# Engineering a nanobody against Cts1E

The target is Cts1E, an ImpE family type VI secretion system protein from Enterobacterales.

Target sequence: MLTTNRLRELLSAYTWDELQDMFSHKLKKRPADRDARGMLATLWCVEGKWDKALIQADILRTTDEGESRDGELLKNLILSEMVREKVLAGERVVSTLDGASVEWMDRLQQANTAAAKGDEKEADRLRGEAFDLASITPGEGEKAGKFNWIADGDGRLGPVCEFICAGGYRWVPFEQIQSLKTRAPANLTDLLWLPAVITVAQRSWHGYLPARYPVIENATLACKLGDETHWNPQTELLTTGSGRKMWITDTQDFSVMEMGELEFSGGVEHG

Starting nanobody, numbered sequentially along the chain: QVQLQESGGGLVQPGGSLRLSCAASGTTILSYFMGWYRQAPGKERELVASIIGRRKIIYAESVEGRFTISRDNVKNTLYLQMNSLKPEDTAMYYCRDLNRMSWGQGTQVTVSS

Predicted complex (target, then binder):
């Protein structure tokens, strides 16, 4: 059952605050109700209230039974998102998928750090140098068709693919990707972090693509739900995104949720 | 919403030159990911040239050596200098700000023999 339809049905009958109150009340009466706790945790994730979401996810994790790892997974996604927010804010060094990073990604990270310190000219210089050095990324996909390059619409990222796997949040340059495959969302958390398989250097990695840009305090509910994207100028040349995460190619733009499968013609590595 | 306005199109003889310009409305700064695209009647829209960052320039093979993309950050304007124009260059030319997912309305270039 798609939990997106369930959430939208609830929102047709209740306000957001009423939903949070409803699940909080259910948990007061039945503290062991895992469905209610998962829903409440997810509502906090939609809001970007990570401390509150983490409390609920940790309770789920400590009460996981049998082979269920739903609580552990949700906790790891929340923690990865908290790291992601710091990385994109220029406050933390990013990890790479398998130690395979390139010089331009380091410069892009330095640009984000310079922006965080208010040094807009240095940030724009470093970002421009990074984008000059990044390779084009020819490929094709179901939604995208054929393309010569792909990038994130958010200028903090551009030719970087964000990925969450075992061990947390990663940057993967699009130029290293051989293929990228997603599946349709099966539950509400899949709308926030979309399950994906990425192939780099002939090795496949199972993980998640963030479906939204980092949540900002004054974001609309439509952006928080991934229904809209708002573009926010930050420096003279940097624009960042809020809401639905968008990738761009030569002639196409699409959300990560629409992407399906991508195959890159230039990403083959010989071993 | 960003509004992009192309200008500089027109009718030109084969071998001629045109310079296209693209400006954003208001105070919006053109992004790091800019491009020129074209669509001939009955054909799909295609990349002509793009500029990524400040220096990464990609040209379609059919225009390389004849067309030059550039940007002037002081004037906040993207340019396409088109030299040695051929009848097959006839198309509606579009500017795109790829970071903001926006297109201009287009300017017609017609190269007639």
């Amino acid at each position: 059952m798609l939990t997106t339809n369930r959430l939208r049905e609830l929102l047709s009958a209740y306000t957001w605050d009423e939903l949070q109150d409803m699940f909080s009340h259910k948990l007061k009466k039945r503290p062991a109700d895992r469905d209610a706790r998962g829903m409440l945790a997810t509502l906090w994730c939609v809001e970007g209230k990570w401390d509150k979401a983490l409390i609920q996810a940790d309770i789920l994790r400590t009460t996981d039974e049998g082979e269920s790892r739903d609580g552990e997974l949700l906790k790891n996604l929340i923690l990865s998102e908290m790291v992601r927010e710091k990385v994109l804010a220029g406050e933390r060094v990013v990890s790479t998928l398998d130690g395979a990073s390139v010089e331009w990604m380091d410069r892009l990270q330095q640009a984000n750090t310079a922006a965080a310190k208010g040094d807009e000219k240095e940030a724009d210089r470093l970002r421009g140098e990074a984008f000059d050095l990044a390779s084009i990324t020819p490929g094709e996909g179901e939604k995208a068709g054929k393309f010569n390059w792909i990038a994130d619409g958010d200028g903090r990222l551009g030719p970087v693919c964000e990925f969450i796997c075992a061990g947390g949040y990663r940057w993967v340059p699009f130029e290293q990707i051989q293929s990228l495959k997603t599946r349709a969302p099966a539950n509400l958390t899949d709308l926030l972090w979309l399950p994906a398989v990425i192939t780099v250097a002939q090795r496949s990695w199972h993980g998640y693509l963030p479906a939204r840009y980092p949540v900002i305090e004054n974001a609309t509910l439509a952006c928080k739900l991934g229904d809209e994207t708002h573009w926010n100028p930050q420096t003279e040349l940097l624009t960042t995104g809020s809401g639905r995460k968008m990738w761009i190619t030569d002639t196409q733009d699409f959300s990560v949720m629409e992407m399906g499968e991508l195959e890159f013609s230039g990403g083959v590595e010989h071993g | 919403q960003v509004q992009l306005q192309e200008s500089g199109g027109g009718l030109v003889q084969p071998g001629g030159s045109l310079r296209l310009s693209c400006a954003a409305s208001g105070t919006t700064i053109l992004s790091y990911f800019m491009g020129w695209y074209r669509q001939a009647p009955g054909k799909e829209r295609e990349l002509v040239a793009s500029i990524i960052g400040r220096r990464k320039i990609i040209y379609a093979e059919s225009v390389e050596g004849r067309f030059t993309i550039s940007r002037d950050n002081v004037k906040n304007t993207l340019y396409l200098q088109m030299n040695s124009l051929k009848p097959e260059d006839t198309a509606m030319y579009y500017c795109r700000d790829l970071n903001r997912m926006s297109w201009g309305q287009g300017t017609q270039v017609t190269v007639s023999s």

All structures and binding effects described here come from computed models of the complex, not from measurements.

## The CDR loops across the target surface

Variant 1 combines R54Y and R55T in CDR2 with L98F and R100Y in CDR3, and is predicted to strengthen binding. Tyr54 keeps a backbone hydrogen bond to target Asp132, adds a bond to the backbone of Asp124, and lies against Arg125, Gly128 and Leu237. Thr55 hydrogen-bonds to target Asp132, which the arginine only rested against.

In CDR3, Phe98 extends the leucine's contact with target Trp149 to Ile248 and Asp250, while Tyr100 preserves a hydrogen bond to target Thr239 and also meets Trp231. The aromatic rings plausibly cover more surface, although no single mutation can be credited. This variant becomes the parent.

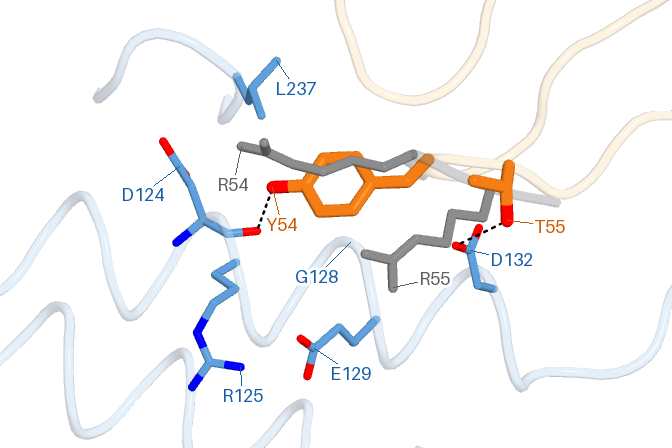
R54Y and R55T are shown near target Asp124, Gly128, Asp132 and Leu237, with old side chains in gray, new ones in orange and target residues in blue. The close-ups each come from a single predicted structure, whose polar contacts are dashed; the description keeps to bonds found in a majority of the models.

Variant 2 pairs Y32K in CDR1 with Y100T and is far inferior by the score. In the parent, binder Tyr32 hydrogen-bonds to target Asp124 and sits among Arg127, Gly128, Phe131 and Leu237, while binder Tyr100 covers target Trp231 and Thr239. The variant cannot be placed reliably on the target, so its contacts are unknown. A flexible lysine and a short threonine are probably poor substitutes for two broad rings.

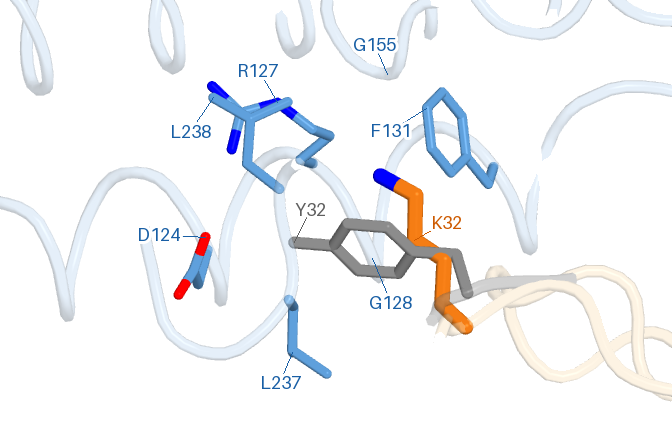
Y32K is laid onto the parent's pose, beside target Asp124, Arg127, Phe131 and Leu237.

Variant 3, carrying I29Y, T55S, I58Y and M101G, comes out behind in the prediction. Ser55 retains the threonine's hydrogen bonds and Tyr29 adds contact with target Thr235, but Tyr58 loses the isoleucine's contact with target Trp149. Gly101 has no side chain to replace the methionine, which reached target Trp231, Met246, Ile248 and Asp253. Binder Tyr32, Phe33 and Tyr54 also give up interactions. Reduced nonpolar packing is a likely cause, but the mutations' separate effects are unresolved.

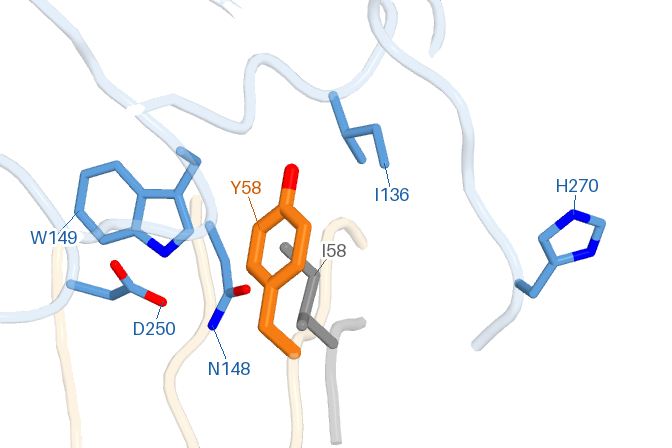
I58Y is shown with target Ile136, Asn148, Trp149 and Asp250.

## CDR1 and CDR2 side chains

Variant 4 makes I29Y alone, which is predicted to diminish binding. Ile29 in CDR1 touches target Glu236, and the larger tyrosine reaches Thr235 as well. Elsewhere, however, binder Tyr54 loses its bond to target Asp124 and its contact with Arg125, and binder Lys56 loses a backbone hydrogen bond to target Asp132. In this parent, a local gain in CDR1 appears to come at the expense of CDR2.

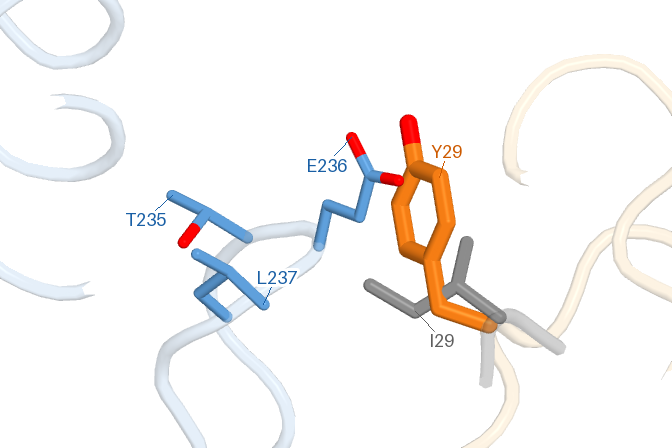
I29Y is shown next to target Thr235, Glu236 and Leu237.

In variant 5, the CDR2 mutation S50F is predicted to be deleterious. Ser50 hydrogen-bonds to target Trp149, whereas phenylalanine, which has no hydroxyl, simply leans against it. Binder Lys56 gains a salt bridge to target Glu269, and binder Asn99 switches its hydrogen bond from target Gly153 to Thr239. Meanwhile, Tyr54 loses its bond to target Asp124 and Tyr100 leaves target Trp231. These scattered changes suggest that the bulky ring shifts how the nanobody sits.

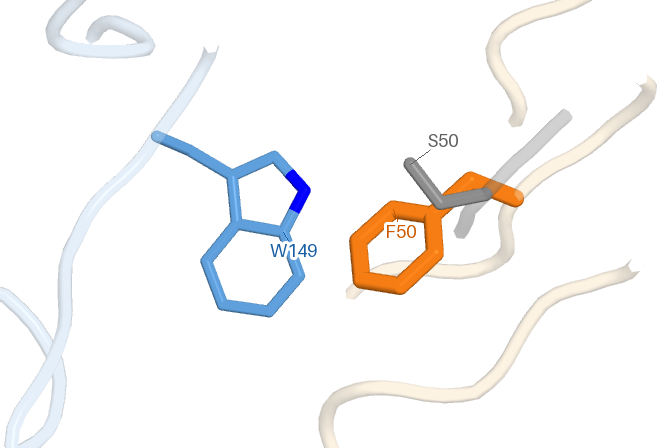
S50F is shown beside target Trp149.

Variant 6 introduces Y32F and Y54Q, and is inferior to the parent by the score. Phe32 still contacts target Gly128, Phe131 and Leu237, but loses Arg127 and the hydrogen bonds to Asp124. Gln54 keeps only its backbone bond to target Asp132, and binder Thr55 and Lys56 lose theirs. The Tyr32 hydroxyl, the Tyr54 side chain or both may help hold the loops against this helical part of the target.

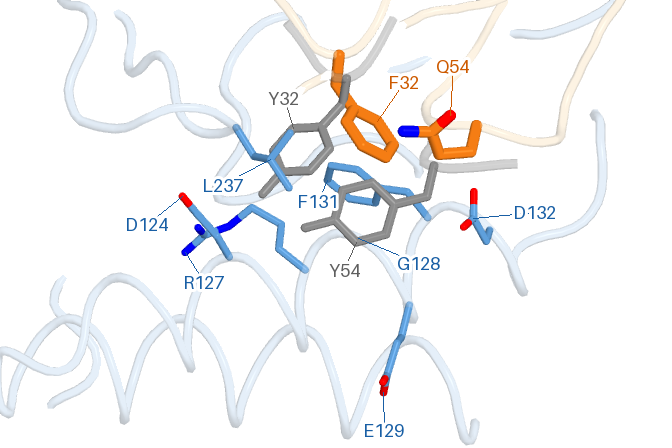
Y32F and Y54Q are shown with target Asp124, Gly128, Phe131, Asp132 and Leu237.

Variant 7 carries I57K in CDR2 and is predicted to weaken binding. Neither side chain makes lasting contact with the target. The neighbouring Lys56 gains contact with target Ile136 but loses its backbone bond to Asp132, and binder Tyr54 parts from target Arg125. Direct contacts do not explain the result, though the β-branched isoleucine may support the shape of the loop.

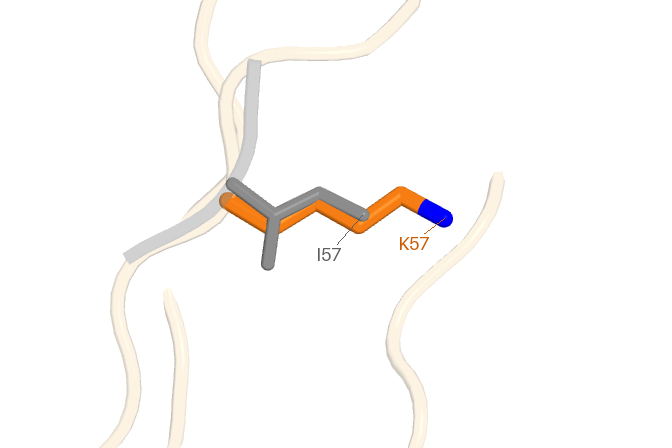
I57K is shown with no target residue close enough to be drawn.

With I52R, also in CDR2, variant 8 comes out far behind in the prediction. Ile52 rests on target Trp149, and the arginine variant yields no dependable model of the complex. A compact hydrocarbon suits the indole surface, whereas a long, charged side chain may be hard to fit there and costly to remove from water. Variant 1 remains the parent.

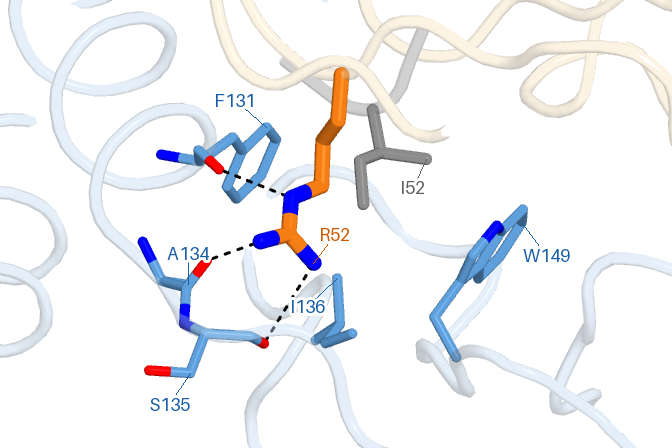
I52R is shown near target Phe131, Ala134, Ile136 and Trp149.

## CDR3 beside target Trp231

Variant 9 introduces N99V and is predicted to boost binding. Asn99 hydrogen-bonds to the backbone of target Gly153 and touches Thr239. Valine instead nestles against target Gly153 and Trp231, and its own backbone hydrogen-bonds to that tryptophan. A small nonpolar side chain seems to suit this spot, leaving the polar interaction to the main chain.

Elsewhere, binder Lys56 and Asn73 gain contacts with target Ile136 and Leu237, respectively. The variant does without the salt bridge from Arg96 to target Asp253, along with the contacts of Tyr54 with target Arg125 and of Phe98 with target Ile248. N99V is carried forward in the new parent.

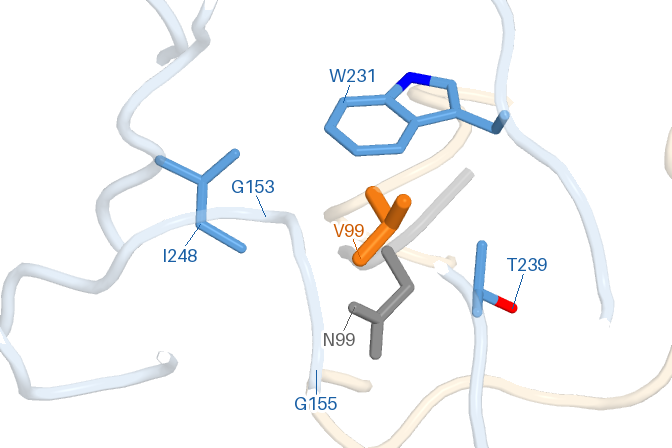
N99V is shown among target Gly153, Trp231, Thr239 and Ile248.

## Around target Asp132 and Trp149

Variant 10 combines K56Y and I58A in CDR2 and is predicted to be strongly deleterious. In the parent, Lys56 hydrogen-bonds to the backbone of target Asp132 and Ala134, and Ile58 lies against target Ile136, Asn148 and Trp149. No trustworthy pose emerges for the variant. Tyrosine may be unable to reproduce the lysine's bonds, and alanine offers much less packing surface than isoleucine, so either mutation could be responsible.

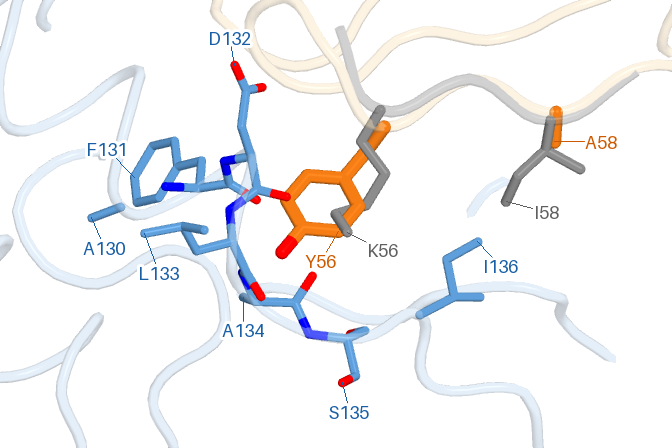
K56Y and I58A are laid onto the parent's pose, near target Asp132, Ala134 and Ile136.

Variant 11 carries Y32F, Y54H, F98M and Y100R, and by the score it is far inferior. Phe32 keeps the packing that Tyr32 has in this parent. His54, however, loses target Leu237 and the bond to Asp124, Met98 loses target Asp250, and Arg100 loses target Trp231 while still bonding to Thr239. The return of the salt bridge from binder Arg96 to target Asp253 does not compensate. As with variant 1, the result suggests that large aromatic side chains at 54, 98 and 100 are valuable as a group.

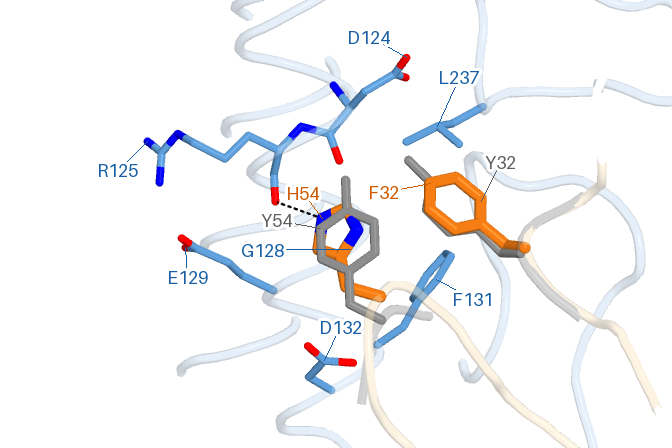
Y32F and Y54H are shown with target Asp124, Gly128, Phe131, Asp132 and Leu237.

## CDR1 and the target surface near Glu236 and Phe131

Variant 12 joins I29Y with F33I and comes out ahead in the prediction. Where Ile29 touched target Glu236 and Leu237, Tyr29 lies along Gln234, Thr235 and Glu236. Ile33 keeps target Trp149 but gives up the phenylalanine's contacts with Phe131, Ala151 and Ile248. Binder Tyr32 leaves target Arg127, settles against Gly155 and Gly158, and hydrogen-bonds to the backbone of Asp152. Binder Tyr54 loses its bonds to target Asp124 and Asp132.

The smaller residue at 33 may give Tyr32 room to move. However, F33I is not tested alone, and the parent has acquired N99V since I29Y fell behind in variant 4, so the gain belongs to the pair in this background. Variant 12 becomes the parent.

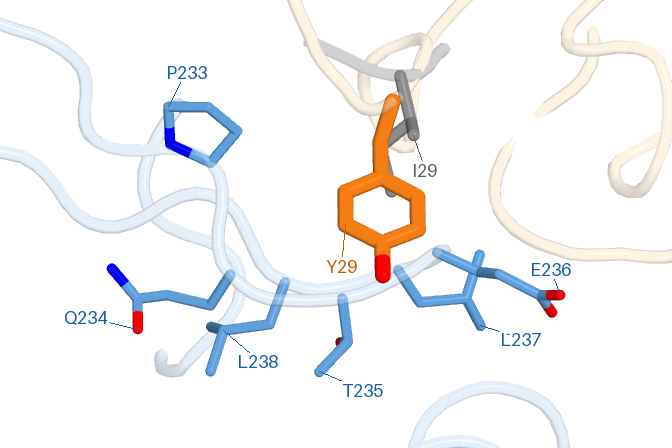
I29Y is shown along target residues Pro233 to Leu238.

In variant 13, L30F and Y32N are predicted to weaken binding greatly. Position 30 only grazes target Glu236 with either side chain. Asn32 still touches target Phe131 and Leu237, but loses Gly155, Gly158 and the bond to Asp152, while binder Lys56 gains a backbone bond to target Asp132. The contacts point to asparagine being too short to replace tyrosine, although a cost from L30F cannot be excluded.

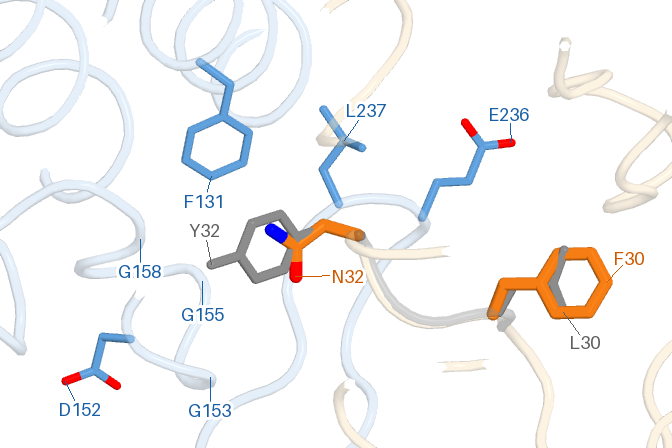
Y32N and L30F are shown with target Phe131, Asp152, Gly155, Gly158 and Glu236.

Variant 14 makes Y29L, Y32R, R96Q and F98Y, and comes out far behind in the prediction. Its position on the target is uncertain, so only the parent's contacts offer clues. Arg96 scarcely reaches target Asp253, whereas binder Tyr29, Tyr32 and Phe98 are all well engaged. Removing the CDR1 rings, placing a charge beside target Phe131 and adding a hydroxyl near target Trp149 and Ile248 could each contribute. None of these mutations is kept.

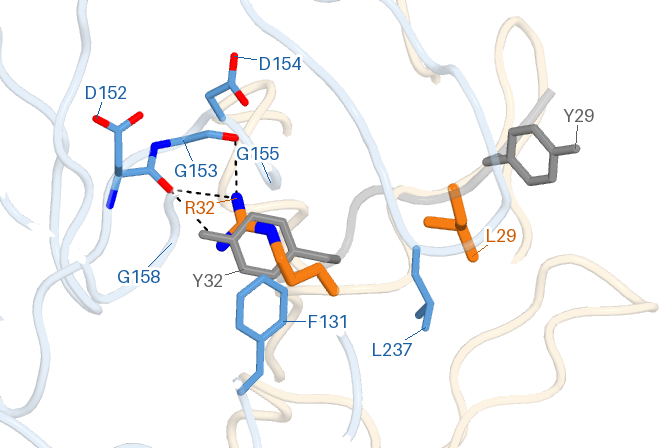
Y32R and Y29L are shown with target Phe131, Asp152, Gly155, Gly158 and Leu237.

## The whole interface

The best design is variant 12, which carries I29Y, F33I, R54Y, R55T, L98F, N99V and R100Y. It is far superior to the starting nanobody by the score, and its interface is predicted with confidence.

Final sequence: QVQLQESGGGLVQPGGSLRLSCAASGTTYLSYIMGWYRQAPGKERELVASIIGYTKIIYAESVEGRFTISRDNVKNTLYLQMNSLKPEDTAMYYCRDFVYMSWGQGTQVTVSS

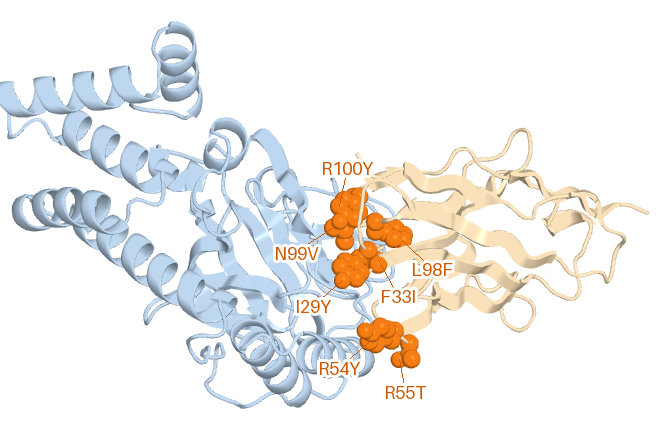
The final complex is shown with the target in pale blue, the binder in pale orange and the side chains that differ from the start as orange spheres.

Against Cts1E, the predictions favor aromatic and compact nonpolar side chains, supported by hydrogen bonds that often involve the target's backbone. In CDR1, they favor Tyr32 against target Phe131 and Leu237, bonded to Asp152. Tyr29 suits the target loop from Gln234 to Glu236, but is favored only in the design that also has Ile33 and Val99.

In CDR2, the preferred residues near target Trp149 are a small Ser50 and the aliphatic Ile52 and Ile58. Tyr54 meets target Glu236 and Leu237, while Thr55 and Lys56 supply hydrogen bonds around target Asp132. In CDR3, Phe98 spans target Trp149, Ile248 and Asp250, Val99 and Tyr100 share target Trp231, and Met101 rests on target Asp253. Framework Tyr37 and Leu47 also engage target Asp250.

The predictions argue against bulk at binder position 50 and positive charge at 52 or 57. Every variant that replaces Tyr32 or Ile58 also falls behind, although always alongside other mutations. An added contact or salt bridge is not enough to predict a gain, so each mutation is best judged across the whole interface and in the parent that will carry it.